The surface our binder covers is a run of helices and loops on a MarR-family DNA-binding transcriptional regulator from Micrococcaceae. It offers exposed backbone, small nonpolar patches and several charged side chains.

The target sequence: MKTEAVDDLGMLADLLLDVARLIRMAEPHGDMPALTETERMVMRIVDLAPGLTPSEIADRSVLQRPNVSVALRSLEAKGLVDRTERVGRNVVVRPTEAAASSLERLRTALRKVMEEAMEGTDTSTLLALSAPLRELEQKLFALRRPTGTP

Our starting minibinder, 74 residues long: MSKEEAKRELSAALAFIESNLENSKKQFPDAMEEAEESGDPEDFEGAYDGFRLNLEYIGGLYESVKEFYERYLA

Every structure and binding outcome here is predicted, and none is measured.

On the binder's first helix, F16 rests against target H29 and A34, while N20, N23 and Q27 make hydrogen bonds along target A34 to T38. On its second, N54 bonds to target E37 and T38, and Y57 lies against target R24, E37 and R40. Both helices touch target P66. All replacements are in the binder, and each variant is compared with the baseline, the best design so far.

## Variant 1

With A35→M and N54→Y, predicted affinity is severely compromised. Binder A35 only grazes target P66, but N54 hydrogen-bonds to the backbone of target E37 and T38, a fit that bulky tyrosine probably cannot copy. The variant cannot be placed reliably, so its contacts are unknown, and we keep the starting design.

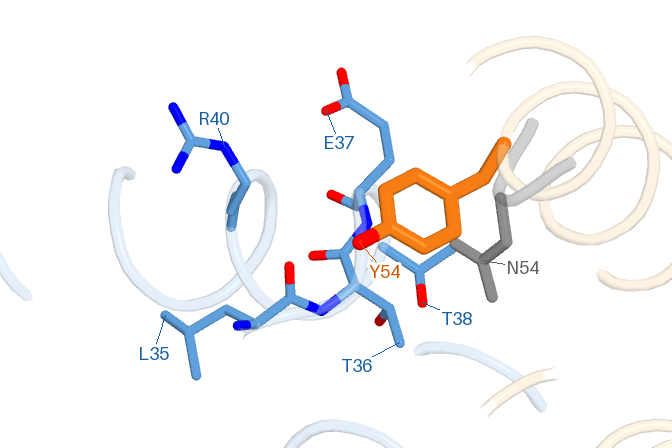
N54→Y, overlaid on the earlier pose, with the old side chain gray, the new one orange, and target T36, E37 and T38 among the residues in blue. Each close-up shows one of several predicted models, with close polar atoms joined by dashes; some don't hold up in repeat predictions, and the text doesn't count them.

## Variant 2

We make F16→Y and G60→L, and the predicted outcome is improved binding. Tyrosine keeps the ring against target H29 and A34 and adds a hydrogen bond to the backbone of target L35. On the second helix, leucine reaches target R21, R24 and M25, where glycine has no lasting contact. Either gain may outweigh losses elsewhere, including binder N23's hydrogen bond. Both replacements enter the baseline.

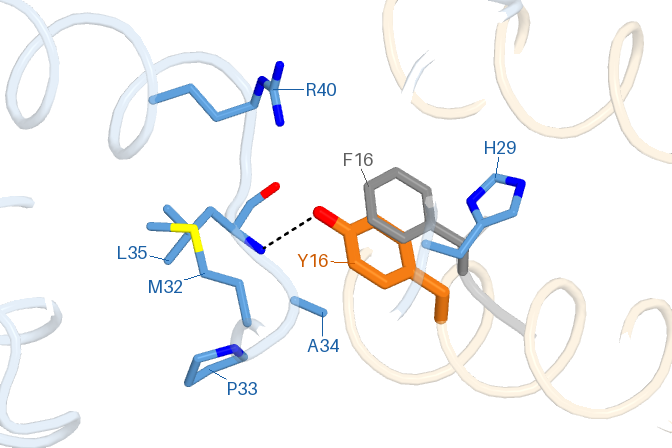
F16→Y beside target H29, A34 and L35.

## Variant 3

The N23→D and E63→Q variant has a tighter modelled grip. Binder N23 now only skims the surface, whereas aspartate forms a salt bridge with target K78, despite the nearby negative charge of target E39. Binder position 63 hardly touches either way, making the bridge the likelier explanation. We carry both forward.

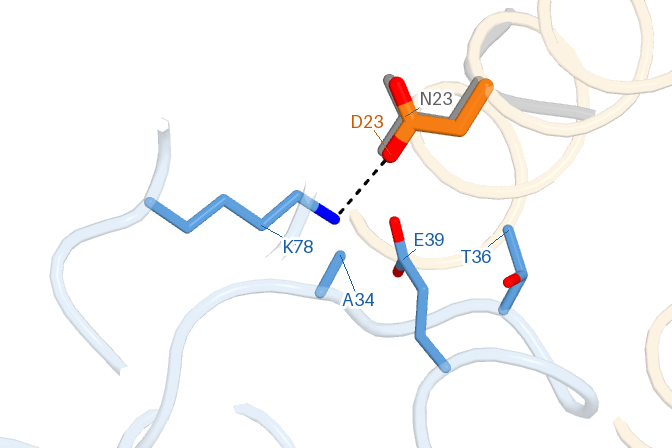
N23→D with target E39 and K78.

## Variant 4

Modelled in complex, the N54→E and L60→F variant seems a much weaker binder. No dependable pose emerges. Glutamate lacks asparagine's side-chain hydrogen-bond donor and brings negative charge toward target E37, while phenylalanine might crowd leucine's site at target R21, R24 and M25. Neither is kept.

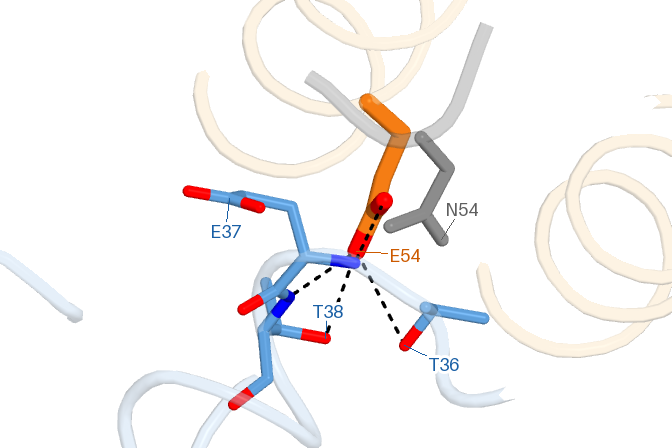
N54→E with target T36, E37 and T38.

## Variant 5

We try S24→N and A35→M, and predicted binding drops sharply. The original first-helix residues merely brush target T36 and P66, respectively. Larger ones may not fit, but without a reliable pose that remains a guess. The baseline stands.

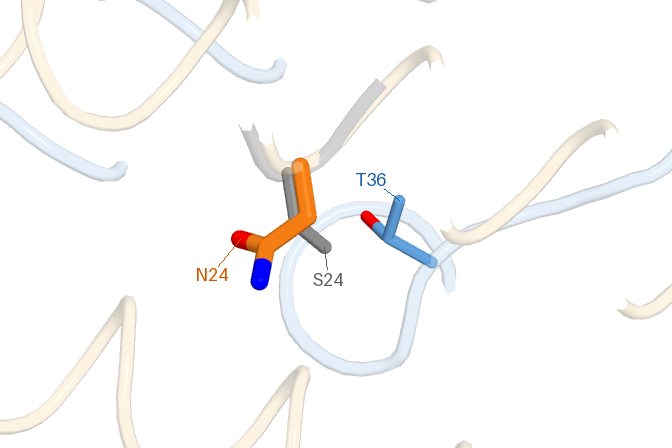
S24→N near target T36.

## Variant 6

For S19→N and A47→L, computed affinity is badly compromised. Binder position 19 stays marginal, while leucine, where alanine barely reaches target N67, gains contact with target P66 and a backbone hydrogen bond to target N67. Binder Y16 loses its hydrogen bond, but the contacts hardly explain so large a fall. We discard both.

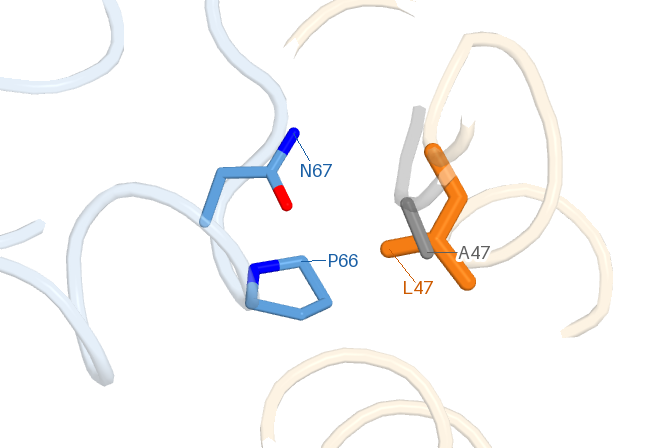
A47→L with target P66 and N67.

## Variant 7

Next come E34→L and F44→I, and the computed outcome is an improvement. Leucine stays against target P66 but gives up glutamate's hydrogen bond to target S69 and salt bridge to target R73. Binder D30 takes over that bridge, binder A35 settles onto the proline, and binder Y57 bonds to target R40. Binder position 44 makes no lasting contact either way, so the benefit may be indirect. Both join the baseline.

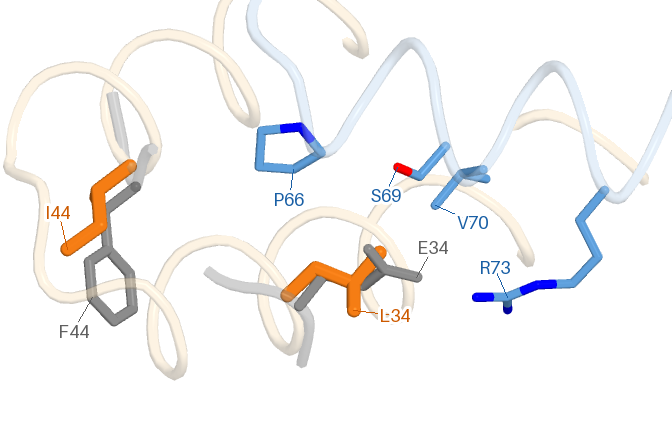
E34→L and F44→I with target P66, S69, V70 and R73.

## Variant 8

With G50→D and L53→R, both on the second helix, the modelled grip is looser. Arginine keeps leucine's contacts with target E37 and M41. Aspartate presses against target T38 and N67, which glycine scarcely touches, and hydrogen-bonds to the threonine. However, binder Q27, N54 and Y57 each lose a contact, perhaps through crowding. We keep neither.

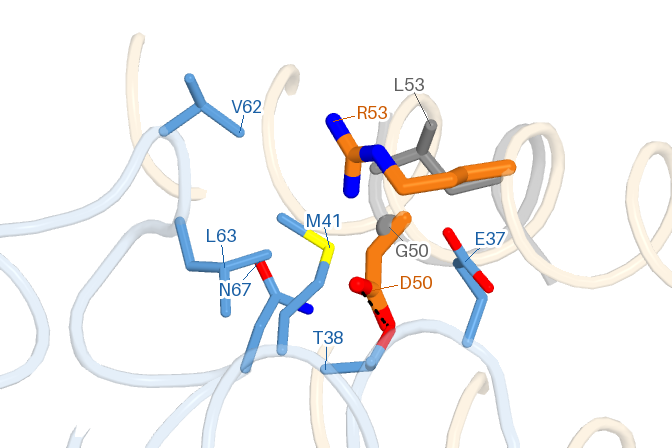
G50→D and L53→R with target E37, T38, M41 and N67.

## Variant 9

The G50→D and E56→D variant looks weaker in the modelled complex. Binder position 56 remains off the interface. Aspartate 50 again bonds to target T38, and again binder Q27 and N54 lose contacts with target T36, casting suspicion on the shared replacement. The baseline holds.

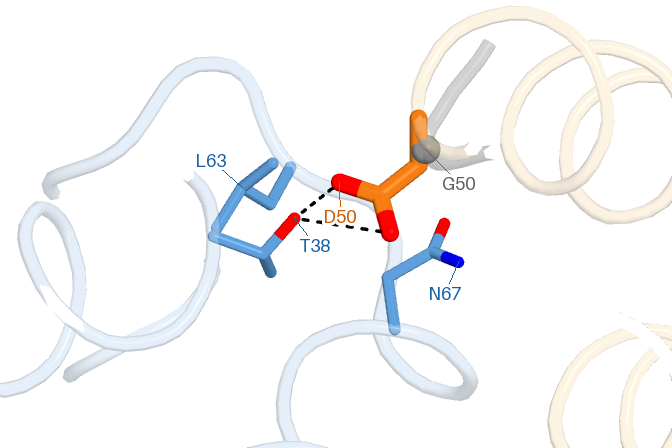
G50→D with target T38, L63 and N67.

## Variant 10

We pair E9→K with G50→D, and predicted binding falls steeply. Neither residue at binder position 9 engages the target steadily. Aspartate repeats its contacts, while binder Y57 loses its bond to target R40. The contacts leave the steeper fall unexplained, and we drop both.

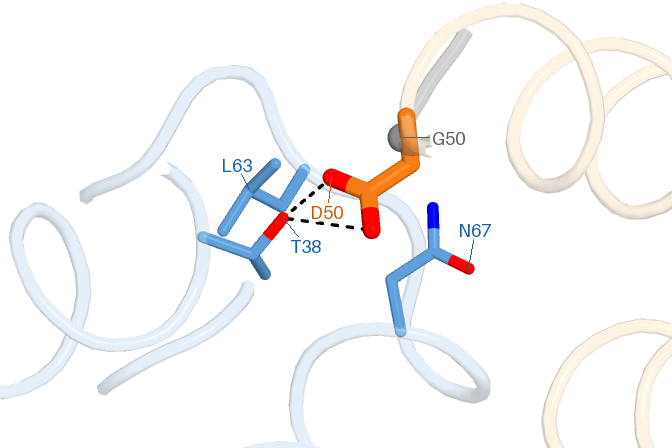
G50→D beside target T38, L63 and N67.

## Variant 11

Expected affinity with D30→L and G50→D is heavily compromised. On the first helix, leucine still covers target V70 but cannot form the salt bridge to target R73. The new aspartate bonds to both target T38 and N67, yet binder Q27 and Y57 each lose a hydrogen bond. New bonds need not repay the loss of old ones. Neither replacement stays.

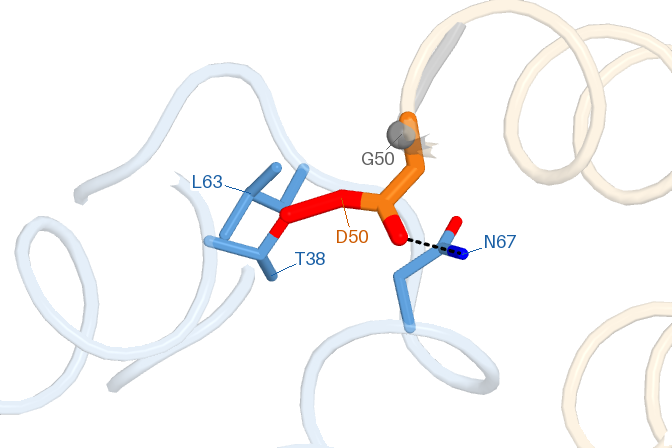
G50→D near target T38, L63 and N67.

## Variant 12

We introduce G50→D and E67→L, and the predicted result is a large decline. Binder position 67 only grazes target M25, before and after. Aspartate again meets target T38 and N67, and the losses now include binder G46's backbone bond to target N67, consistent with crowding. The baseline is unchanged.

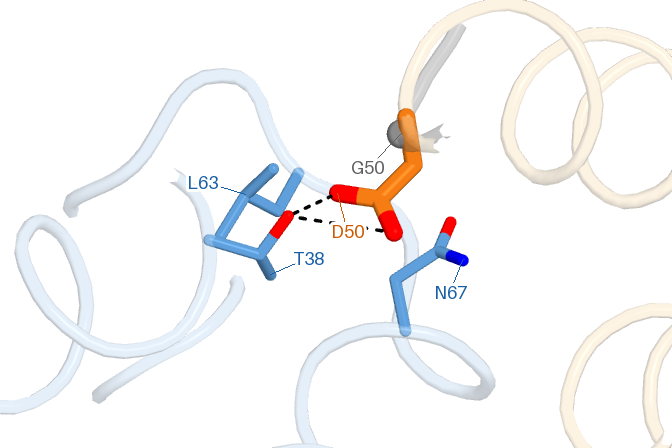
G50→D alongside target T38, L63 and N67.

## Variant 13

The A13→S and L34→E variant's modelled grip is about as tight as before. Serine adds a faint touch on target H29. Glutamate stays on target P66 and recovers its bonds to target S69 and R73, suggesting that leucine alone does not explain the earlier gain. We retain the baseline.

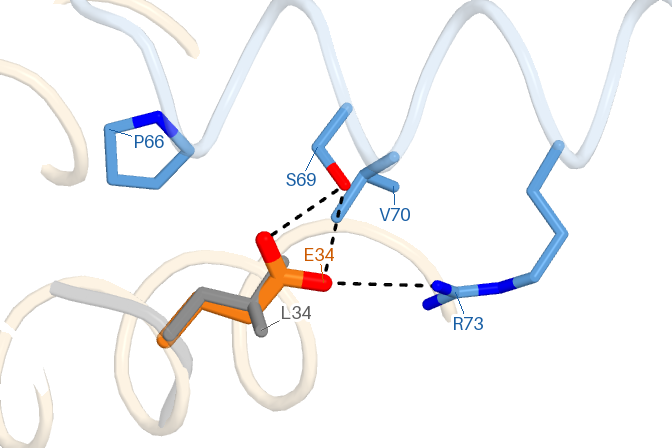
L34→E with target P66, S69 and R73.

## Variant 14

Modelled with Y16→T and N20→H, the binder seems far weaker. Histidine preserves asparagine's bond to the backbone of target L35. Threonine loses tyrosine's bond there and its packing against target H29 and A34, so the missing ring is a plausible cause. Both are set aside.

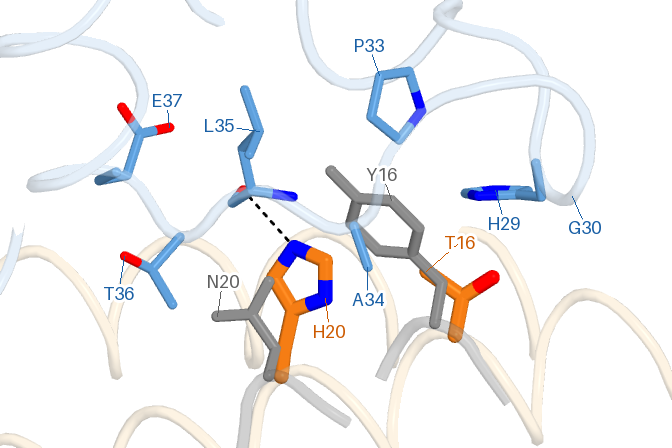
Y16→T and N20→H with target H29, A34, L35 and T36.

## Variant 15

We try L60→D and S64→Y, and predicted binding holds roughly steady. Aspartate trades packing against target R21 and R24 for salt bridges, since arginine offers both a nonpolar stem and a charged tip. Tyrosine loses serine's bond to the backbone of target M25 but reaches target H29. The trades appear to balance, and the baseline stays.

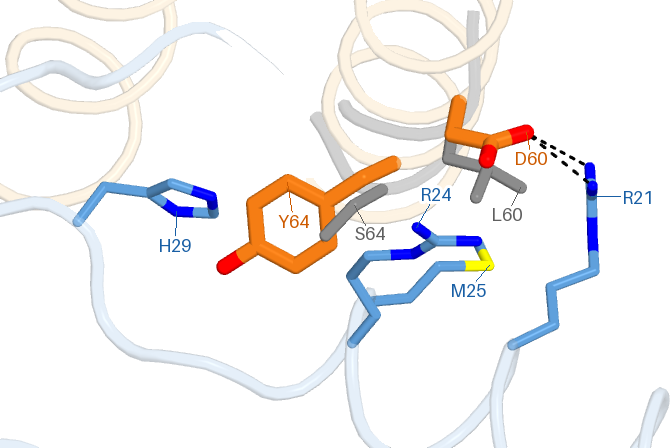
L60→D and S64→Y with target R21, R24, M25 and H29.

## Variant 16

With D30→Q and D43→E, computed affinity is essentially unaltered. Glutamine keeps the contact with target V70 without the bridge to target R73, suggesting that bridge is dispensable. Glutamate rests on target P66 just as aspartate does. Neither is adopted.

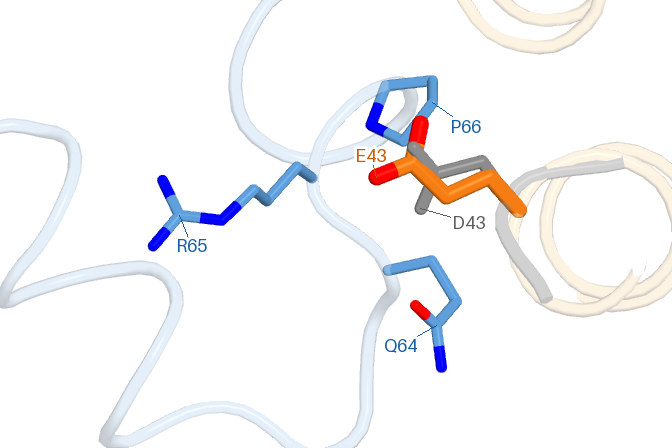
D43→E with target Q64, R65 and P66.

## Variant 17

We make A31→P and A35→L, and the predicted outcome is a steep decline. Both alanines sit against target P66, and neither successor holds any steady contact. Proline may distort the first helix, and leucine may be too large. Binder Y16 and D30 also lose contacts. We keep the baseline.

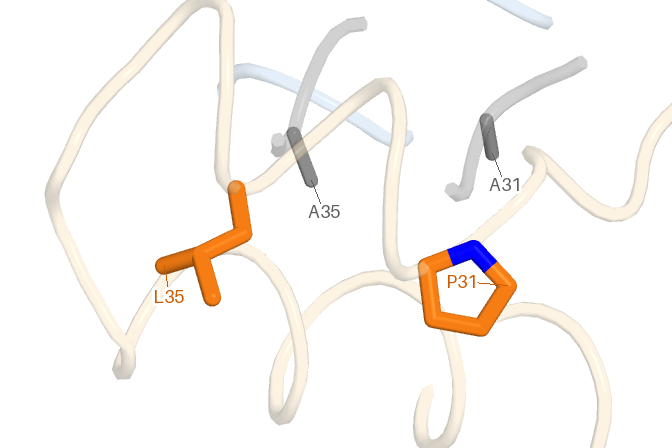
A31→P and A35→L, with the old binder overlaid on the new pose and no target residue near enough to draw.

## Variant 18

The D30→L and G50→N variant has a looser predicted grip. Leucine again forfeits the bridge to target R73. Asparagine meets target T38 and N67 much as aspartate does, and binder Q27 loses its bond to target T36. Since asparagine is neutral, size may matter here as well as charge. Neither is retained.

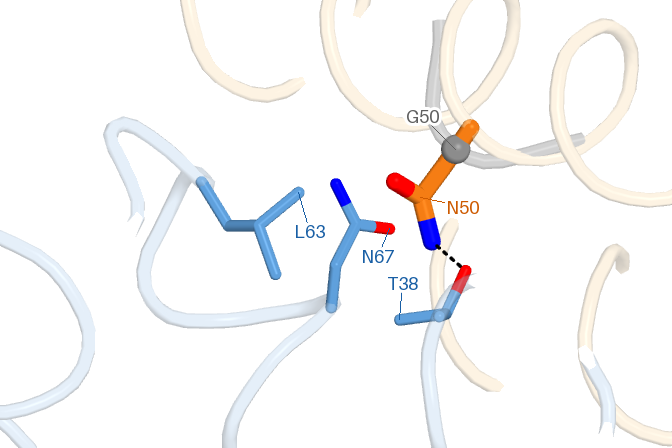
G50→N with target T38, L63 and N67.

## What the target wants

The best design is variant 7, carrying F16→Y, N23→D, E34→L, F44→I, G60→L and E63→Q, and it is predicted to bind far better than the start.

Its sequence: MSKEEAKRELSAALAYIESNLEDSKKQFPDAMELAEESGDPEDIEGAYDGFRLNLEYIGLLYQSVKEFYERYLA

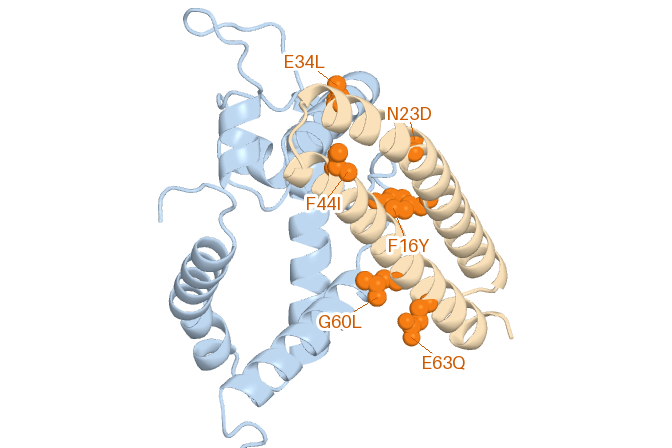
The whole final complex, with the target pale blue, the binder pale orange and the side chains that differ from the start as orange spheres.

Because replacements come in pairs, lessons about single positions are inferences. The predictions favor hydrogen bonds to the backbone of target L35, E37 and T38, supplied by an aromatic tyrosine at binder position 16 and compact amides at 20 and 54. Around these, binder Q27 adds hydrogen bonds, binder L53 and Y57 provide packing, and an acid at binder position 23 pairs with target K78.

The edges look more tolerant. Binder position 60 appears to accept leucine or aspartate opposite the target's arginines, 34 leucine or glutamate, and 30 aspartate or glutamine.

Facing target T38, P66 and N67, the predictions favor small binder residues: alanine at 31, 35 and 47, and glycine at 50. They argue against adding bulk there, putting proline in the first helix, replacing binder N54 or removing the ring of binder Y16.